# A nanobody against a Rhizobium DUF6894 protein

Let's begin with our starting design, a 125-residue nanobody that lies across helices and acidic loops of a DUF6894 domain-containing protein from an unclassified Rhizobium. Every structure and binding verdict here comes from computation rather than experiment.

Target: MPIYFLHIRHSDSVDEDLEGASFDTLDEATSNAAGALRELVAQNLRAARQIDIYGIEITDPTGAVVASVSVEDAVLRELYQKDR

Starting nanobody: EVQLVESGGGLVQPGGSLRLSCAASGVTSGFNSMGWFRQAPGKGREFVATHYILGGTDRTNYADSVKGRFTISRDNAGNSVYLQMNSLRAEDTAVYYCLFRGFRDDTSVSLEKYWGQGTQVTVSS

Folding the sequences together gives this model.
């Protein structure tokens, strides 16, 4: 199974993932990153704090960025989705 | 407060086995990882294995040097992580450190890293 690293981007820093995790596909890693962002934002909201989490960059073992997930996509888009 | 207690280190012959344990207290639910790093004399701290949790889904990762020999596991009800180390080699000799990466409490807005004190593993004839 491929290994991906999920680095959390803040306004002034990056919380680097030194451990990584196994995923079946990059799409699965991206879905997990979106879920992680939702949990992080929810924590910030419960604490009544200014949100300072902007996204997750996904890298492979060589350090290459292979995907990214923004808070806008993972959180805000879900909140404002139209009914279908 | 998150606190980590490691155990299970010791002296073992090549080809032998050890099981390391790390018990965490004061941890929160949600996104977190618990894993192991090691440091041999005169070397930097290197990644060994991790158990990663997000939304009830767990995942693992291993350093290439230990794949097939080491198995990480985690207590679903508790906050303990275990490292089963089989087919040990002299180059596995190191201090093994437990790492927890997660929220400190319900007021924390960023992930924090907590390290254990380390447990010595020595593989020698």
């Amino acid at each position: 199974m491929p290994i991906y690293f999920l680095h959390i981007r803040h306004s002034d820093s990056v919380d680097e993932d030194l451990e990584g995790a196994s995923f079946d596909t990059l799409d699965e890693a991206t879905s997990n990153a979106a879920g992680a962002l939702r949990e992080l934002v929810a924590q910030n909201l419960r604490a009544a704090r200014q949100i300072d989490i902007y996204g997750i960059e996904i890298t492979d073992p060589t350090g290459a960025v292979v995907a990214s997930v923004s808070v806008e996509d993972a959180v805000l888009r879900e909140l404002y989705q139209k009914d279908r | 407060e998150v606190q980590l207690v490691e155990s299970g280190g010791g002296l073992v012959q090549p080809g032998g086995s050890l099981r390391l344990s790390c018990a965490a207290s004061g941890v929160t639910s949600g996104f977190n990882s618990m894993g192991w790093f090691r440091q041999a004399p005169g070397k930097g701290r290197e990644f060994v294995a991790t158990h990663y949790i997000l939304g009830g889904t767990d995942r693992t990762n291993y350093a290439d040097s230990v794949k097939g020999r080491f198995t990480i596991s985690r207590d679903n009800a508790g906050n303990s992580v275990y490292l089963q180390m089989n087919s040990l080699r002299a180059e596995d000799t190191a201090v093994y450190y437990c790492l927890f990466r997660g929220f400190r409490d319900d007021t924390s807005v960023s992930l924090e890293k907590y390290w254990g004190q380390g447990t010595q593993v020595t593989v020698s004839s």

Numbering runs sequentially along each chain, without an antibody scheme. The nanobody's S33, F37, F47, T50 and L99 gather around target E19. Its CDR2 reaches the helix bearing N32 and A36, while CDR3 stretches from the target's D15 and D17 to L40, Q43 and N44.

Substitutions are always in the nanobody. We compare each mutant with the working design, the best so far.

## Y52V and V109F

This mutant ranks worse. Y52 in CDR2 rested on target A21, and V109 in CDR3 against target N44 and R49. One side chain shrinks and the other grows, and no reliable pose emerges to show which matters.

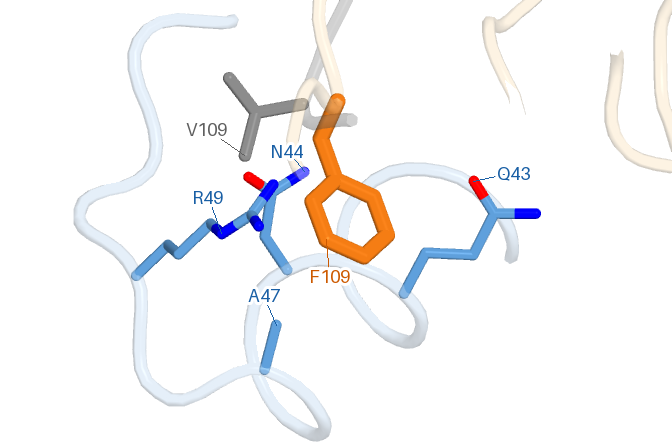
V109F near target Q43, N44, A47 and R49, with the old side chain gray, the new one orange and the target blue. Only one of the repeated predictions is pictured each time, with dashes for its possible hydrogen bonds; the description keeps to bonds found in a majority of the models.

## L54D

L54D comes out behind in the prediction. This CDR2 leucine lay along the target helix at N32, G35, A36 and E39. The mutant has no dependable pose, but aspartate plausibly gives up nonpolar packing while bringing negative charge near E39.

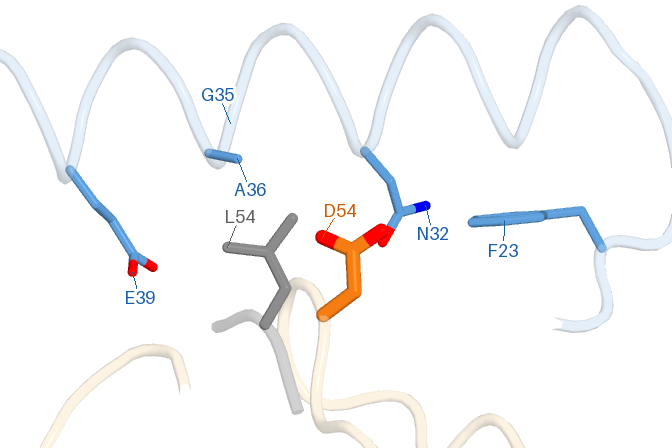
L54D overlaid on the earlier pose, near target N32, G35, A36 and E39.

## F103H and D106T

We expect a weaker binder from this CDR3 pair. F103 leaned on target L40 and Q43, whereas D106 only grazed Q43 and A47. The larger contact makes F103H the natural suspect, but the pose is uncertain and the substitutions came together.

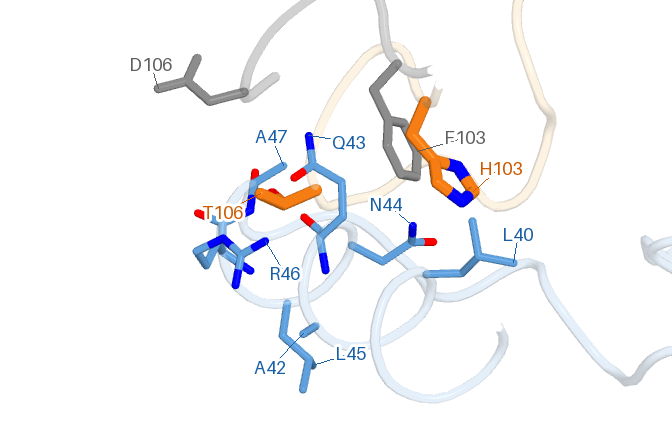
F103H and D106T overlaid on the earlier pose, near target L40, Q43 and A47.

## M34K and F103M

Here the mutant ranks worse, and it cannot be placed with confidence. M34 in CDR1 hardly met target E19. That position usually faces the nanobody's core, where lysine could be disruptive. Methionine at 103 might also cover target L40 less well than the ring did.

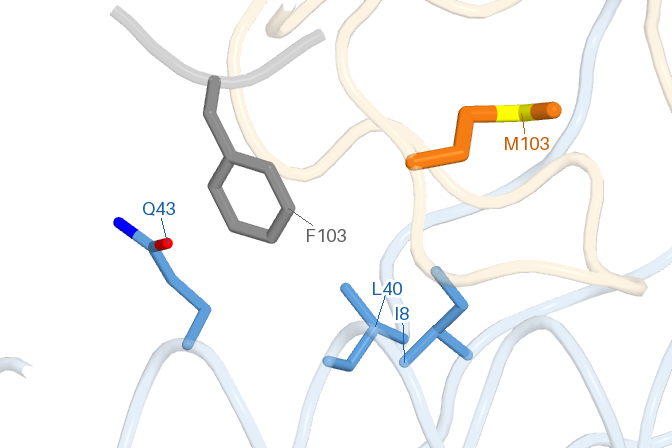
F103M overlaid on the earlier pose, near target I8, L40 and Q43.

## T50R

The prediction puts T50R behind. T50 in CDR2 both hydrogen-bonded to target E19 and packed against it. Arginine beside a glutamate sounds attractive, yet no convincing pose results. E19 is already closely surrounded, so there may be no room for a long side chain here.

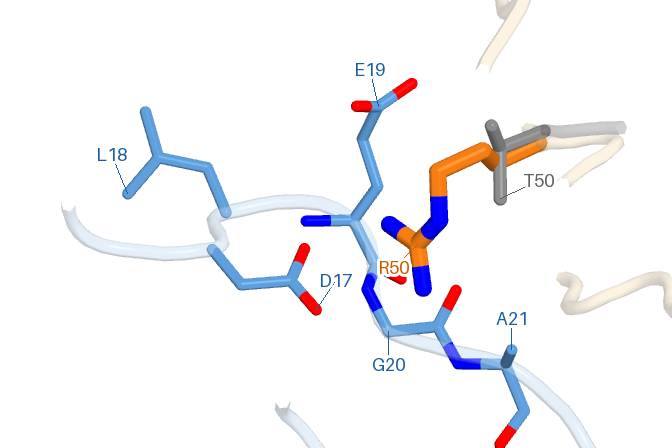
T50R overlaid on the earlier pose, near target D17, L18 and E19.

## R101K

R101K is expected to bind more weakly. The CDR3 arginine formed salt bridges with target D15 and D17. Lysine keeps the charge, but the pose becomes unreliable. Perhaps spanning those aspartates takes arginine's broad guanidinium group.

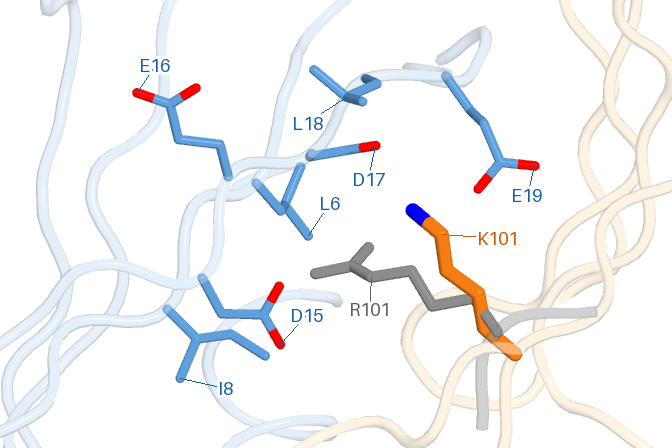
R101K overlaid on the earlier pose, near target D15 and D17.

## Y52I and R59P

Together these CDR2 substitutions rank worse, leaving no trustworthy pose. Y52 touched target A21. R59 packed on target A21 and F23, hydrogen-bonded to the S22 backbone and paired with E28. Proline cannot supply those polar contacts, though isoleucine may share the blame.

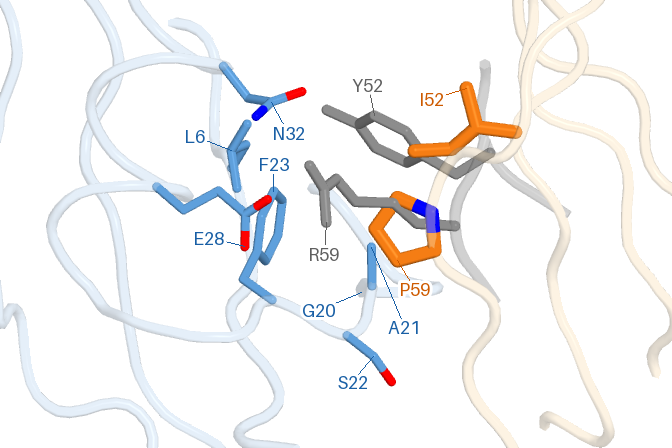
R59P and Y52I overlaid on the earlier pose, near target A21, S22, F23 and E28.

## L54N

This mutant also falls behind in the prediction, without a settled pose. Asparagine is neutral, so charge alone probably does not explain the aspartate result. Both replace leucine's greasy surface with a polar one beside target G35 and A36.

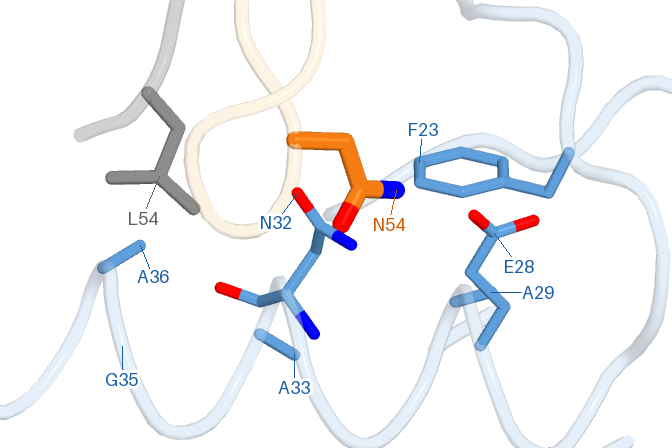
L54N overlaid on the earlier pose, near target N32, G35 and A36.

## F103Q

On its own, F103Q ranks worse, so position 103 matters. We have no firm pose to inspect, but glutamine may give up the ring's packing on target L40 and Q43 without gaining enough in return.

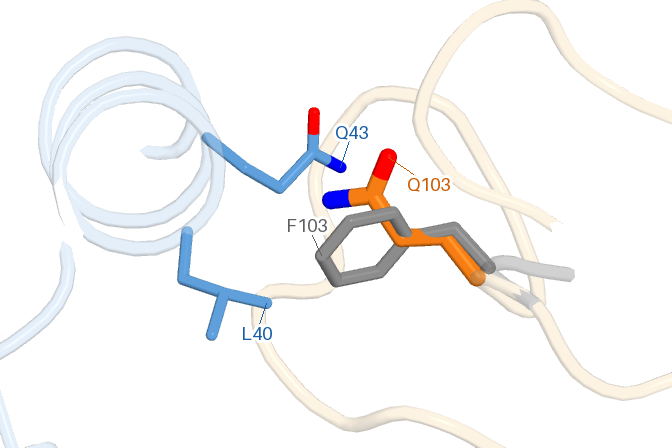
F103Q overlaid on the earlier pose, near target L40 and Q43.

## S110R

S110R comes out far ahead in the prediction and becomes our working design. The CDR3 serine merely brushed target H10. Arginine packs against H10 and D52, forms salt bridges with D12 and D52, and hydrogen-bonds to S13. Its length and charge seem to recruit an acidic patch that serine left unused.

Notice that the rest adjusts too. The nanobody's F31 and L54 lose their contacts with target E39, F31 now meets A36, and Y52 gains a hydrogen bond to target D17.

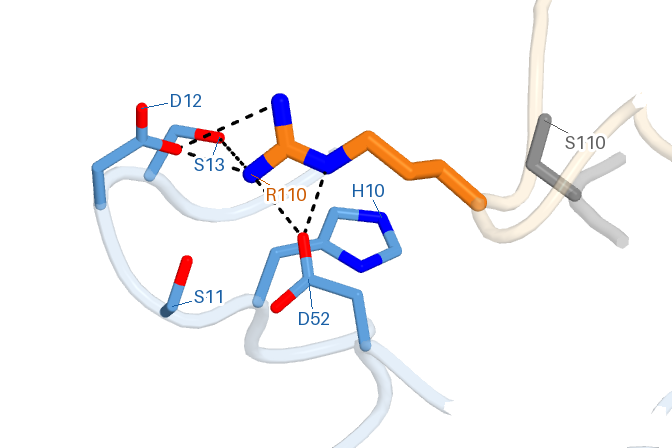
S110R near target H10, D12, S13 and D52.

## Y52K and V109P

This pair ranks better, and we carry both substitutions forward alongside R110. Lysine trades the tyrosine's hydrogen bond for salt bridges with target D17 and E19, while still lying against E19, G20 and A21. Proline keeps valine's packing on target D52 but loses its Q50 contact and backbone hydrogen bond to D52. The charge pairing is an appealing explanation, although proline may help by stiffening CDR3.

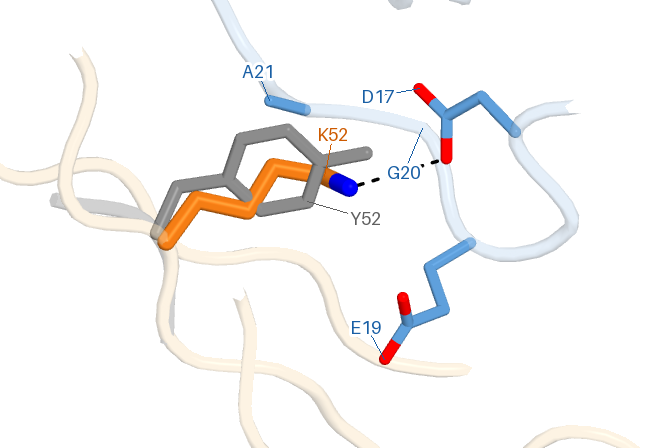
Y52K near target D17, E19, G20 and A21.

## L111H

With L111H, we expect a much weaker binder. In the working design, this CDR3 leucine sits against target I8 and D15. The mutant yields no credible pose, suggesting that a polar, flat ring is a poor replacement beside the hydrophobic I8.

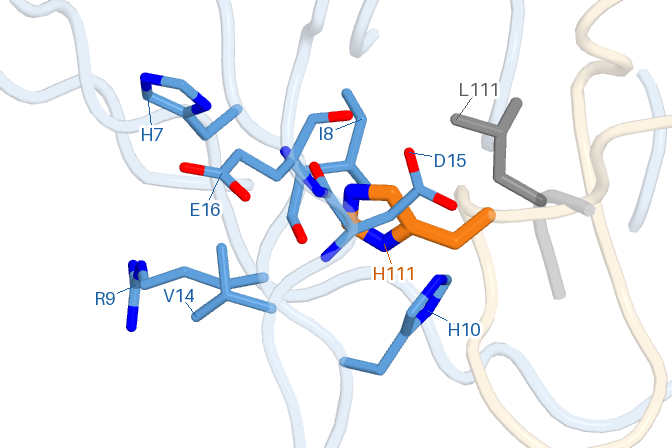
L111H overlaid on the earlier pose, near target I8, H10 and D15.

## L54T and G55L

These CDR2 neighbours come out behind in the prediction. By now L54 packs on target L6 and F23, and threonine holds no stable contact. Leucine at 55 reaches target E39, which glycine only skimmed. Meanwhile, the nanobody's K52 loses its E19 salt bridge and its packing on G20 and A21. New contacts elsewhere apparently fail to compensate.

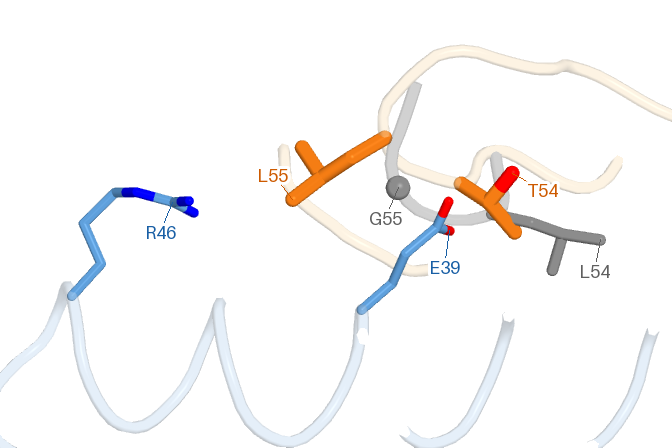
L54T and G55L near target E39 and R46, with the old binder overlaid on the new pose.

## L54N and R101Y

The combination ranks worse. Asparagine leaves target L6 and F23 to hydrogen-bond with N32 and the A36 backbone. Tyrosine packs on target I8 and D15 and hydrogen-bonds to D15, but cannot replace arginine's salt bridges with D15 and D17. The nanobody's K52 again loses its E19 bridge. Either substitution could be responsible.

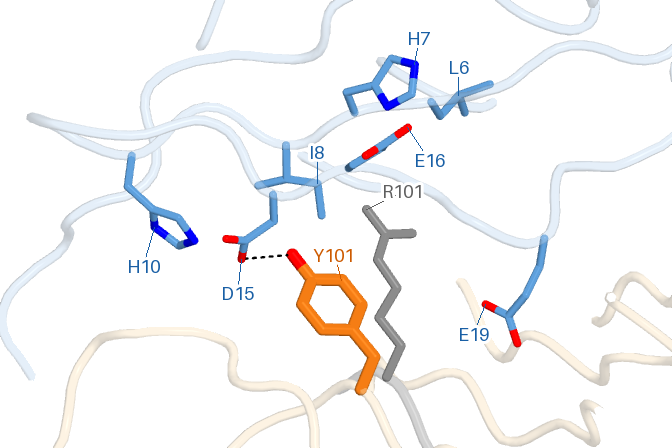
R101Y near target L6, I8 and D15.

## K52Q

K52Q lands far behind in the prediction. Glutamine keeps no lasting contact with the target, so the salt bridges to D17 and E19 disappear along with the packing. This single substitution isolates lysine's contribution to the working design and suggests that its positive charge and reach matter here.

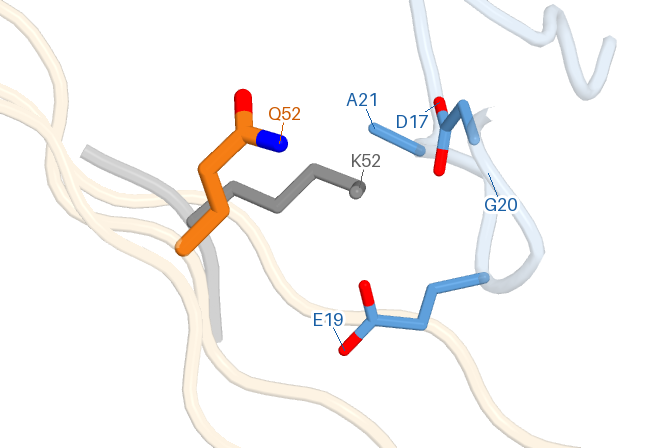
K52Q near target D17, E19, G20 and A21.

## F103R and D106G

This mutant is expected to be a stronger binder, and we keep both substitutions. Phenylalanine had been packing on target L40 and I53. Arginine retains L40 and adds hydrogen bonds to Q43 and N44. Like the aspartate before it, G106 makes only glancing contact, but it may let CDR3 relax: the nanobody's T107 now engages target N44 and R49, and P109 shifts its packing from D52 to I51.

So position 103 need not be aromatic. Arginine may combine packing and polar reach better than histidine, methionine or glutamine, but those were tried in the starting design, and we cannot separate its effect from glycine's.

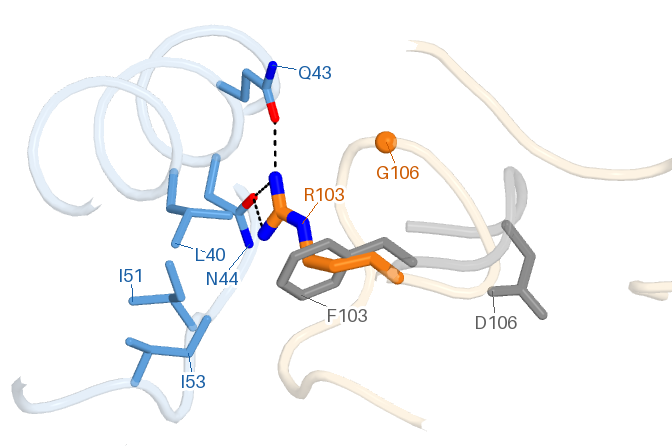
F103R and D106G near target L40, Q43, N44, I51 and I53.

## The final design

The best design overall carries Y52K, F103R, D106G, V109P and S110R. It ranks far better than the start, and its interface is predicted with confidence.

Final nanobody: EVQLVESGGGLVQPGGSLRLSCAASGVTSGFNSMGWFRQAPGKGREFVATHKILGGTDRTNYADSVKGRFTISRDNAGNSVYLQMNSLRAEDTAVYYCLFRGRRDGTSPRLEKYWGQGTQVTVSS

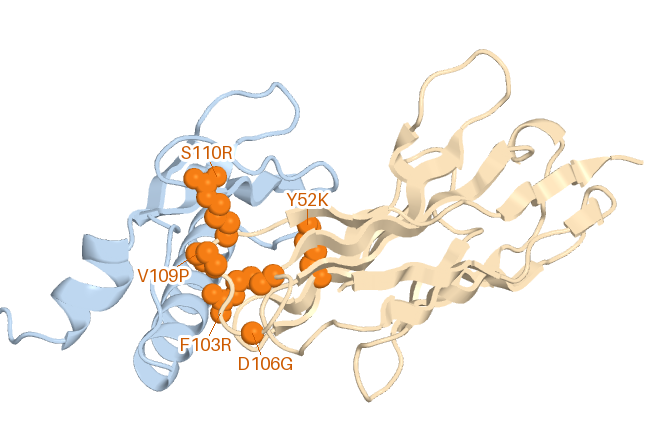
The final complex, with the target pale blue, the nanobody pale orange and the changed side chains as orange spheres.

## What this target wants

The predictions favor long, positive side chains facing the target's acidic residues: R110 at D12 and D52, K52 at D17 and E19, and R101 at D15 and D17. The nanobody's R59 and K113 supply further salt bridges, to E28 and D15.

They also favor leucine at 54, against target L6 and F23, and at 111, against I8. At 103, arginine accompanied by G106 suits the mixed surface of target L40, Q43 and N44.

Avoid polar replacements for those leucines, glutamine at 52, and even the conservative lysine at 101. Finally, do not add charge indiscriminately: beside target E19, the predictions prefer the compact T50 to arginine, so a positive group seems to help only where it also fits.